# An antibody Fv against Buchnera aphidicola TusC

Target, TusC: MNKIAFVFSHSPHGTSFGREGLDAIFGVSSILKKISLFFIGDGVLQLIKSYRSERILARNYTSAFSILSFYNIKNFYCCKSSLLERGLNFNTNFILNVNVLDSCVLRLKLVSYDAIINF

Starting Fv: VH: EVQLLESGGGLVQPGGSLRLTCATSGFTDEFDLYSWVRQAPGKGLEWVSSYLEYIRKTYYADSVKGRFTISRDNSKSTLSLHMNSLRAEDSALYFCAKFTLPPSPDGEGLSWGQGTLVTVSS VL: DIQMTQSPSTLSASVGDRVTITCRASQSVSYYLAWYQQKPGKAPKLLIYTADNLGSGVPSRFSGSGSGTEFTLTISSLQPDDFATYYCQHYLQAPLTFGQGTKVEIK

The predicted pose of the binder on its target:
Amino acid sequence: MNKIAFVFSHSPHGTSFGREGLDAIFGVSSILKKISLFFIGDGVLQLIKSYRSERILARNYTSAFSILSFYNIKNFYCCKSSLLERGLNFNTNFILNVNVLDSCVLRLKLVSYDAIINF
Amino acid sequence: EVQLLESGGGLVQPGGSLRLTCATSGFTDEFDLYSWVRQAPGKGLEWVSSYLEYIRKTYYADSVKGRFTISRDNSKSTLSLHMNSLRAEDSALYFCAKFTLPPSPDGEGLSWGQGTLVTVSS
Amino acid sequence: DIQMTQSPSTLSASVGDRVTITCRASQSVSYYLAWYQQKPGKAPKLLIYTADNLGSGVPSRFSGSGSGTEFTLTISSLQPDDFATYYCQHYLQAPLTFGQGTKVEIK
Repeated sequence: MNKIAFVFSHSPHGTSFGREGLDAIFGVSSILKKISLFFIGDGVLQLIKSYRSERILARNYTSAFSILSFYNIKNFYCCKSSLLERGLNFNTNFILNVNVLDSCVLRLKLVSYDAIINF
Repeated sequence: EVQLLESGGGLVQPGGSLRLTCATSGFTDEFDLYSWVRQAPGKGLEWVSSYLEYIRKTYYADSVKGRFTISRDNSKSTLSLHMNSLRAEDSALYFCAKFTLPPSPDGEGLSWGQGTLVTVSS
Repeated sequence: DIQMTQSPSTLSASVGDRVTITCRASQSVSYYLAWYQQKPGKAPKLLIYTADNLGSGVPSRFSGSGSGTEFTLTISSLQPDDFATYYCQHYLQAPLTFGQGTKVEIK
């Protein structure tokens, strides 16, 4: 069974790592049994709705994330401590329906996947 | 500027077939979602079918699945809805709509046509 | 499938009134929600996209708020041109369901 975890750990600002991860997901999605997205570290910032960021940098980025649900990709996880370290909490308006997990729970969930690909 | 123009509506008997066409001139985007939305007389809006450009996937409401087929011809800038096995409850004004997922900040990401009327009656 | 429930179904208001229409989703749609205005005999017109962004050319008296399962459309000072039926729609995933509509009648 091909269960792949896609881990986003970089800020959306000044990089294309989030977009590259989404393109990789769609490139292999037809051959995988389970796809899950994990947002950790600065990657949690990719979940934050921002009027300026969405209008300038994230137009295609936000559109690509919204397509995940249309493709039946719904397993989204976010690190609680990464949010708290950045002054955010579970009441934050996220662009995806994420499950916010403690870092130890998230780590345990990650080991259940056949591979982990970082962006 | 995006402009949507529907055609192909008309009167048809139950069990019959009809092809709706929507001319979709103007700006296009890889994340465009093309949709058919219908409205029966005096009723609300009902989503019927969509085509998502980026992944080239089709989606249908349960009420029309197996009977209707949405298709997109980018070379002719045309969206079509082939409707088979028509029923009285399919009678409605059918709108063509286009929006980018999510809608673009430039305001051209969501447009509606004026609709084409389909009447299924014996 | 995600069901969208609007309230009220009908409301009557005077020019200048503040009008509030609510839309509730049966499960979270994040902020992938649009509001439309439809006048008799016309196609729907986009008012609000992504829960709280004003559509192009839409008067600033219209505003949207909310996320997840609860959303609000507000008209800060109702104008005669605002007599219409208003619909919410989520676009998180297929099916792209609409609320049943709210008819705003000018007193």

The site spans helical target residues, including R19, F26, R55, I67 and F70, and loops containing K49, K74 and N93 to N97. Binder residues carry H: for the heavy chain or L: for the light chain, and target residues have no prefix. Numbering is sequential along each chain. All structures and outcomes here come from a structural model and, however plausible, remain untested by experiment.

## Heavy-chain CDR1

The first candidate makes the change H:F31M, replacing a ring that rests against A64 and I67. It is predicted to bind far worse than the starting design, and the model cannot place it reliably on the target. Methionine is hydrophobic but flexible, so this patch may need the broad, rigid face of a ring.

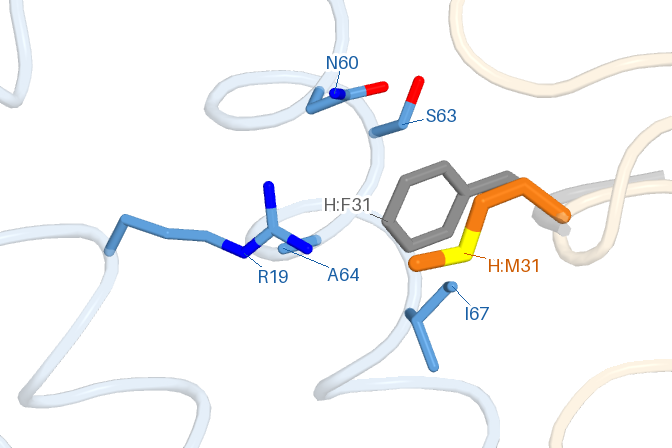
H:F31M on the earlier design's pose near A64 and I67, with the old side chain gray, the new one orange and target residues blue. The close-ups each come from a single predicted structure, whose polar contacts are dashed; the text goes by what most predictions agree on, which may be fewer bonds.

H:D29Y and H:F31T come next, altering a salt-bridge partner of R59 and the same phenylalanine. The pair is far inferior by the score and has no dependable pose. The lost charge and the lost ring could both contribute, although the methionine result shows that a change at H:F31 can be enough.

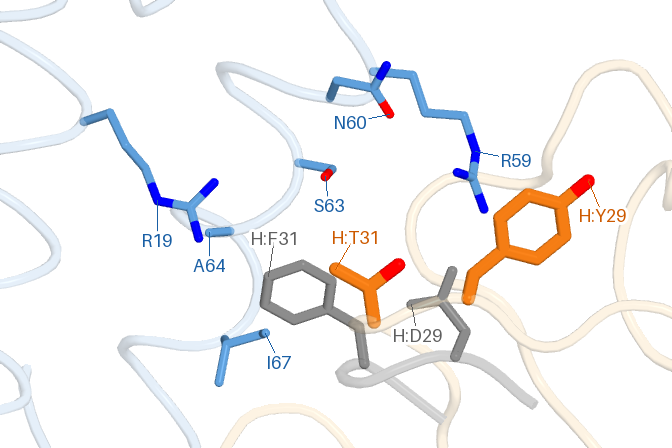
H:F31T and H:D29Y near R59, A64 and I67.

## Light-chain CDR1 and the CDR3 loops

H:D106Q changes a residue with no stable contact, while L:Y32F changes one that lies against S66 and I95 and hydrogen-bonds to the I95 backbone. Predicted binding is much worse, and the placement is again uncertain. Phenylalanine lacks the hydroxyl for that bond, a plausible cause, though an effect of H:D106Q on its loop cannot be excluded.

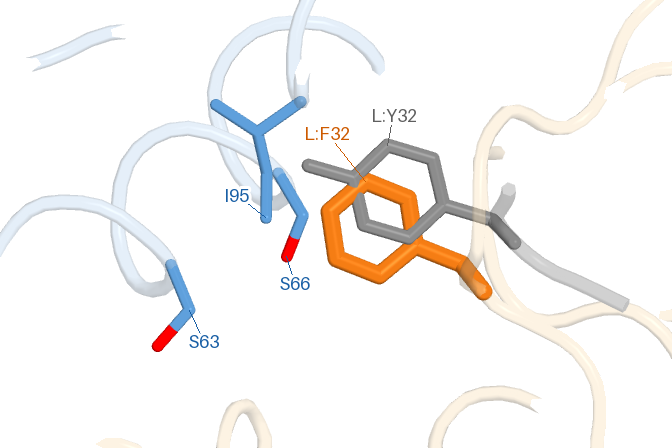
L:Y32F near S63, S66 and I95.

H:L101A shortens a leucine that contacts F70, and L:A94G trims an alanine that only grazes it. This candidate is far inferior by the score, with no reliable pose. Less hydrophobic cover for F70 and a looser backbone at the glycine are both possible reasons.

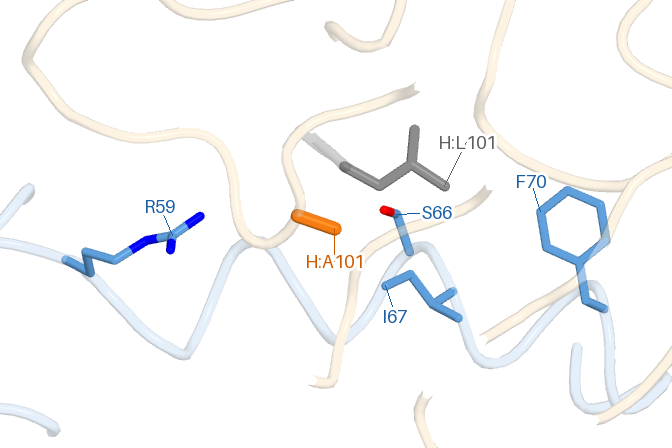
H:L101A near S66, I67 and F70.

L:Y31I replaces a tyrosine lying against K49, N93, F94 and I95. The candidate is predicted to bind better and becomes the running best. Isoleucine keeps the contacts with K49 and I95 and gives up the rest, which suggests that a compact hydrophobic side chain fits between these loops more comfortably than a large ring.

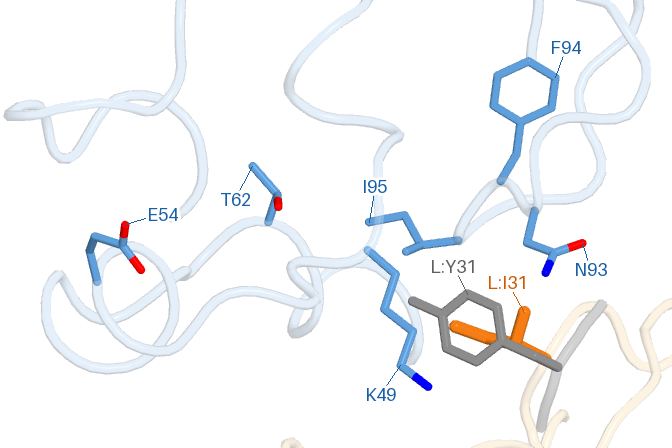
L:Y31I near K49, N93, F94 and I95.

## The light chain's contacts with K49, R55 and K74

L:N53E alters a hydrogen-bond partner of K49, and L:Q93D alters a residue that touches S69 and hydrogen-bonds to K74. The pair is superior by the score, and both changes join L:Y31I in the running best. L:E53 forms salt bridges with K49 and R55 and lies against K49 and Y51, while L:D93 keeps the S69 contact and forms a salt bridge with K74. Elsewhere, L:Y49 gains a hydrogen bond to R52, as does the H:L101 backbone to S63. Matching basic target residues with acids probably explains the gain, though the share of each change is unknown.

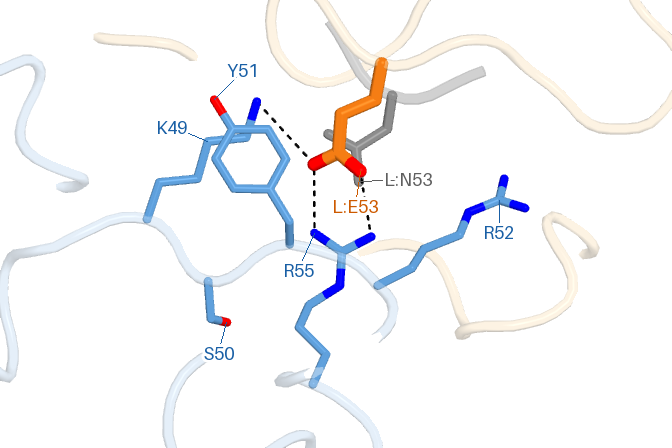
L:N53E near K49, Y51, R52 and R55.

L:I31Y and L:D93Q restore starting residues in place of the isoleucine against K49 and I95 and the aspartate paired with K74. The result is predicted to bind far worse than the running best. The tyrosine recovers its wider footprint and adds a hydrogen bond to the N93 backbone, while the K74 salt bridge reverts to a hydrogen bond. Extra contacts need not mean a better fit, and L:E53 alone does not sustain the earlier gains.

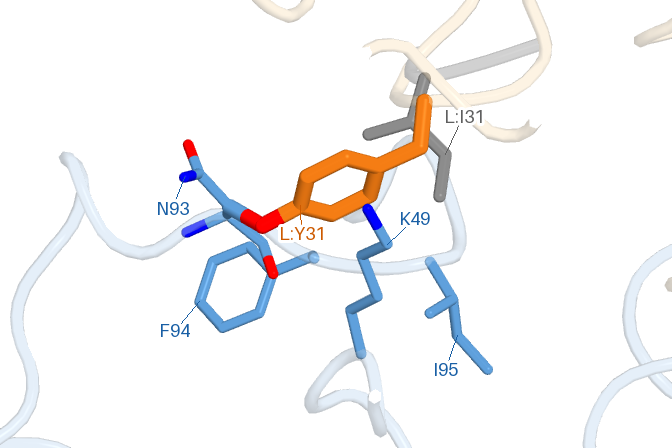
L:I31Y near K49, N93, F94 and I95.

## Heavy-chain CDR3 and light-chain CDR2

H:L101F enlarges the leucine that contacts F70 and S63, and L:E53P replaces the glutamate bridging K49 and R55. By the score, this candidate is inferior. The phenylalanine reaches I67 as well as F70 but loses the backbone bond to S63, and the proline only brushes K49. The missing salt bridges may outweigh any added packing.

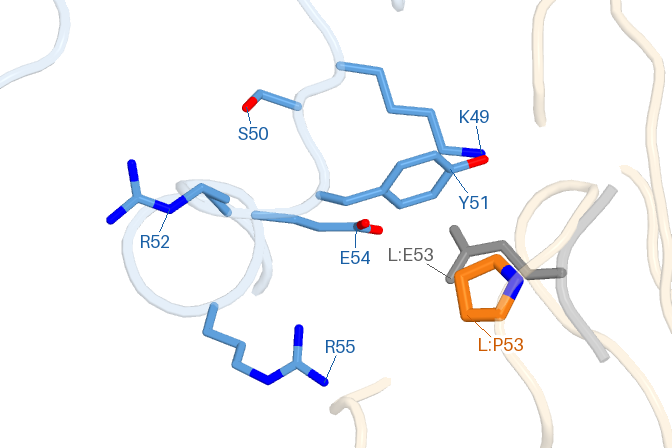
L:E53P near K49, Y51 and R55.

H:L101P and L:E53N change the same leucine on F70 and the same bridging glutamate. Predicted binding is far worse. The proline leaves F70 and scarcely meets S63, and the asparagine retains only the Y51 contact. Losing hydrophobic packing and charge pairing together could account for the larger drop.

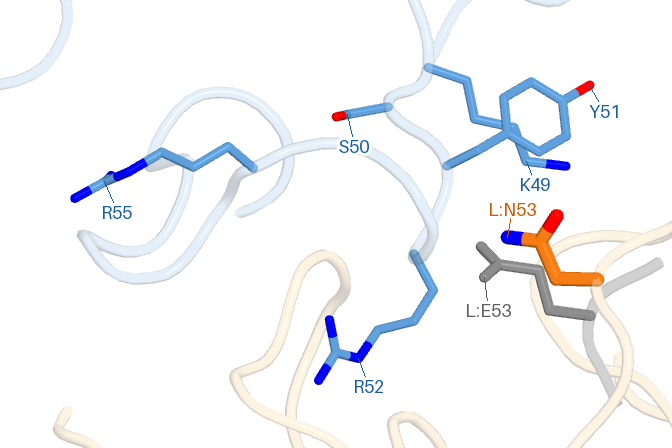
L:E53N near K49, Y51 and R55.

H:G107L adds a side chain where glycine makes only a glancing contact with R52. The score is essentially unchanged, and the running best stays. The leucine finds no stable partner, while small gains and losses elsewhere appear to cancel. Added hydrophobic bulk seems to offer little without a surface to rest on.

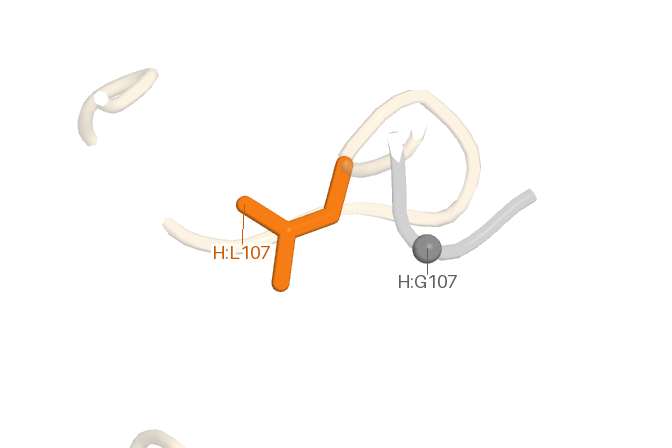
H:G107L, with the old binder overlaid on the new pose and no target residue close enough to draw.

## The helix from S66 to Y71

H:L101A, which shortens the leucine on F70, is now paired with L:L92Y, at a leucine touching S69. The candidate is predicted to bind worse, though this time a pose is retained. The tyrosine keeps S69 and adds a hydrogen bond to N97, but the alanine loses F70 and S63 and only grazes S66. The new bond apparently does not compensate for the lost packing.

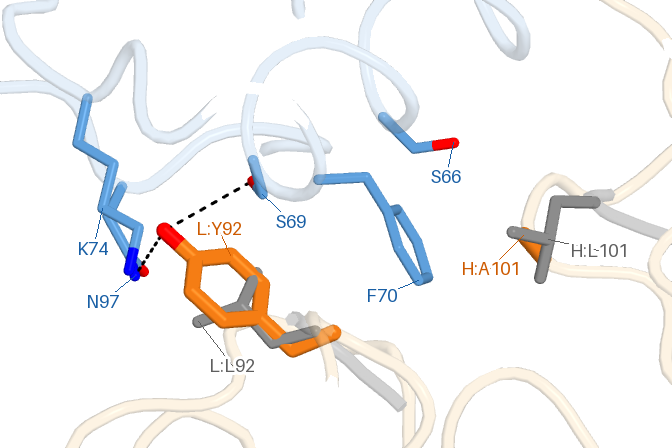
L:L92Y and H:L101A near S66, S69, F70 and N97.

H:Y54N replaces a tyrosine that hydrogen-bonds to D23 and contacts F26 and I67, and L:Y49L replaces a framework tyrosine that hydrogen-bonds to R52. The pair is about level by the score and is not kept. The asparagine bonds to Y71 instead, the leucine has no lasting contact, and the heavy-chain salt bridges with R19 and R59 disappear. H:L101 gains I67 and H:D106 gains R52, but the contacts do not fully explain why so many losses cost so little.

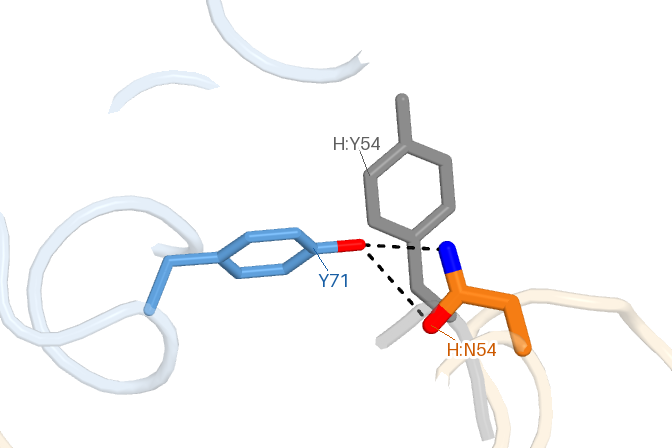
H:Y54N near Y71, with the old binder overlaid on the new pose.

H:L33Y enlarges another leucine on F70, and L:L54Y changes a residue whose backbone hydrogen-bonds to R52. This candidate is inferior by the score. H:Y33 keeps F70 and adds a hydrogen bond to S66, whereas L:Y54 is left with only a faint R52 contact. H:L52 also loses I67, and L:Y49 loses its bond to R52. The larger rings may displace their neighbours, though neither can be singled out.

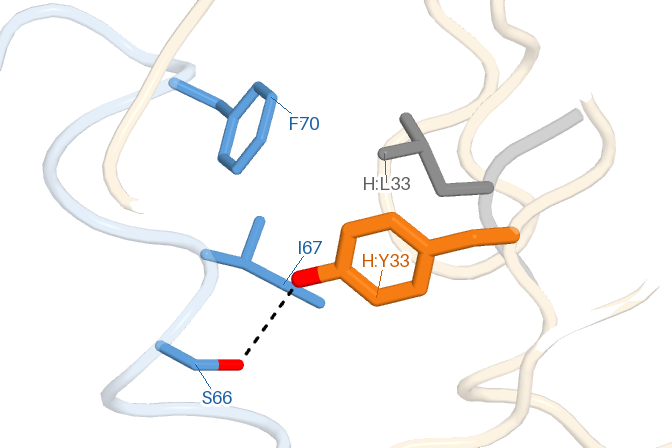
H:L33Y near S66, I67 and F70.

## The target loops around K49 and I95

L:D52V replaces an aspartate that forms a salt bridge with K49 and a hydrogen bond with Y51, and L:A94F enlarges the alanine at the edge of F70. The pair is predicted to bind far worse, and the model settles on no trustworthy pose. Valine can make neither polar interaction, and the phenylalanine may also crowd F70.

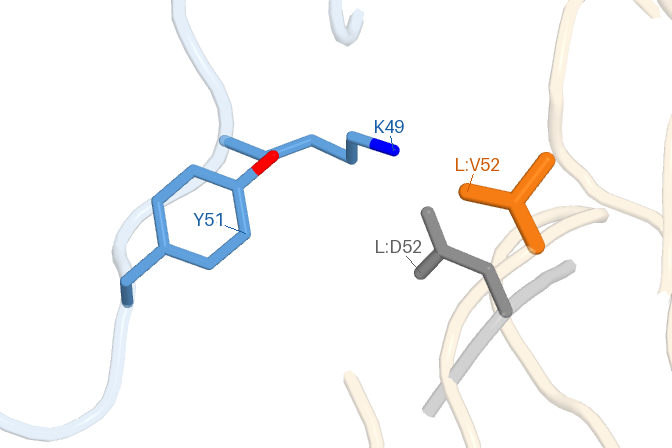
L:D52V near K49 and Y51.

H:T100E changes a threonine in marginal contact with R59, and L:Y32H changes the tyrosine that touches S66 and I95 and bonds to the I95 backbone. The candidate is superior by the score, so both changes enter the running best. Histidine preserves the backbone bond, which phenylalanine could not, but gives up the packing, and the glutamate has no stable partner. H:F31 now also reaches R19 and L22, and H:L101 reaches I67, while the R59 salt bridge and heavy-chain CDR3 contacts with S63 are lost. The smaller ring may let the Fv settle more favorably, or the added acid may suit this basic site.

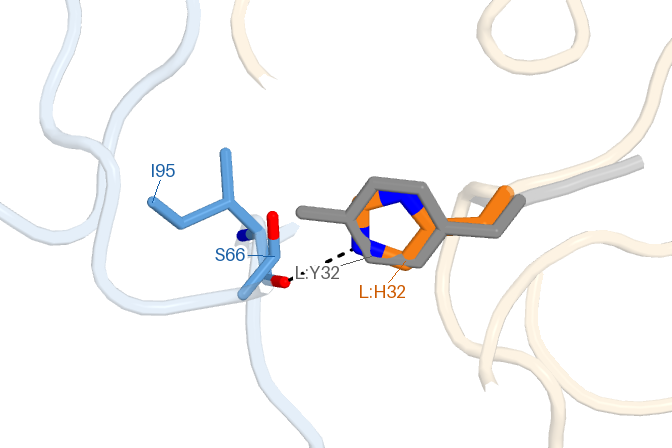
L:Y32H near S66 and I95.

L:T50E alters a threonine that lies against K49 and hydrogen-bonds to it, and L:D52I replaces the aspartate engaging K49 and Y51. Predicted binding is much worse. The glutamate touches K49 without forming a salt bridge, the isoleucine makes no steady contact, and H:F31 loses R19 and L22. K49 seems to need precisely placed polar partners, since an acid moved to a nearby position does not replace them.

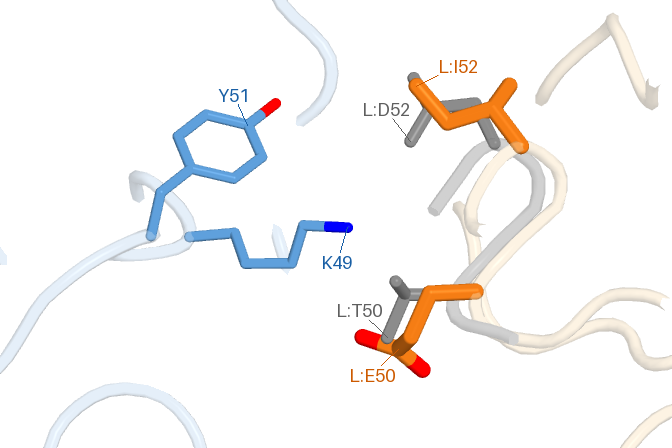
L:T50E and L:D52I near K49 and Y51.

H:E108D shortens a glutamate that scarcely reaches R52, and L:I31S replaces the isoleucine now resting on K49, N93 and I95. The candidate is far inferior by the score. The aspartate gains a salt bridge with R52, but the serine keeps only a hydrogen bond to N93, and H:F31 again loses R19 and L22. The loss of hydrophobic packing at L:I31 is the likelier cause, although it is not isolated here.

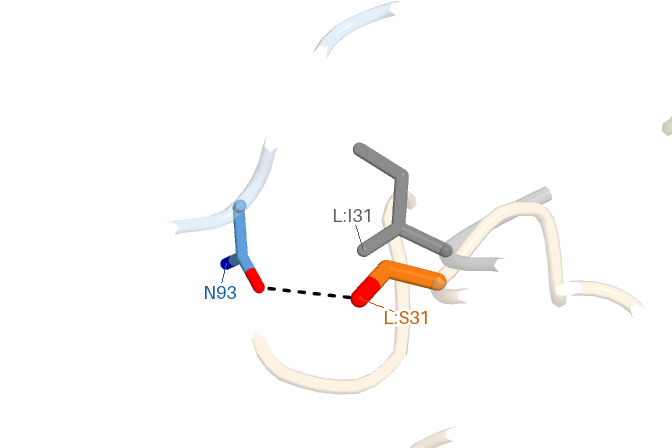
L:I31S near N93, with the old binder overlaid on the new pose.

## The resulting design

The best design overall carries H:T100E, L:Y31I, L:Y32H, L:N53E and L:Q93D. It is predicted to bind far better than the starting Fv, and its interface is modelled with confidence.

Final Fv: VH: EVQLLESGGGLVQPGGSLRLTCATSGFTDEFDLYSWVRQAPGKGLEWVSSYLEYIRKTYYADSVKGRFTISRDNSKSTLSLHMNSLRAEDSALYFCAKFELPPSPDGEGLSWGQGTLVTVSS VL: DIQMTQSPSTLSASVGDRVTITCRASQSVSIHLAWYQQKPGKAPKLLIYTADELGSGVPSRFSGSGSGTEFTLTISSLQPDDFATYYCQHYLDAPLTFGQGTKVEIK

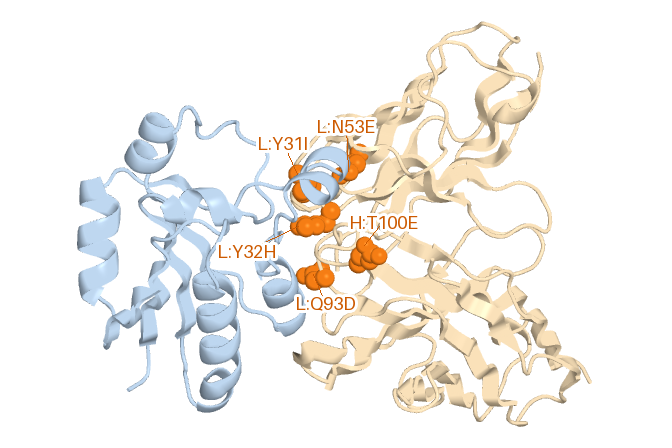
The whole final complex, with the target pale blue, the binder pale orange and side chains that differ from the start as orange spheres.

## What the predictions favor on TusC

The predictions favor hydrophobic cover for the helical patch at A64, I67 and F70, supplied by a phenylalanine ring at H:F31 and leucines at H:L33 and H:L101. Every candidate that replaces one of these fares worse, although only H:F31 is tested alone.

At the loop around I95, they favor a medium-sized hydrophobe such as L:I31 over tyrosine or serine, together with a side chain like L:H32 that can donate a hydrogen bond to the target backbone. The basic residues appear to want well-placed acids: L:D52 for K49, supported by L:T50, with L:E53 for R55 and L:D93 for K74. Most of this evidence comes from paired changes.

H:G107 appears tolerant of change, as do H:Y54 and L:Y49 when changed together. The changes to avoid are those that remove the light-chain acids, drop the bond to I95, or trade hydrophobic packing for a new polar contact.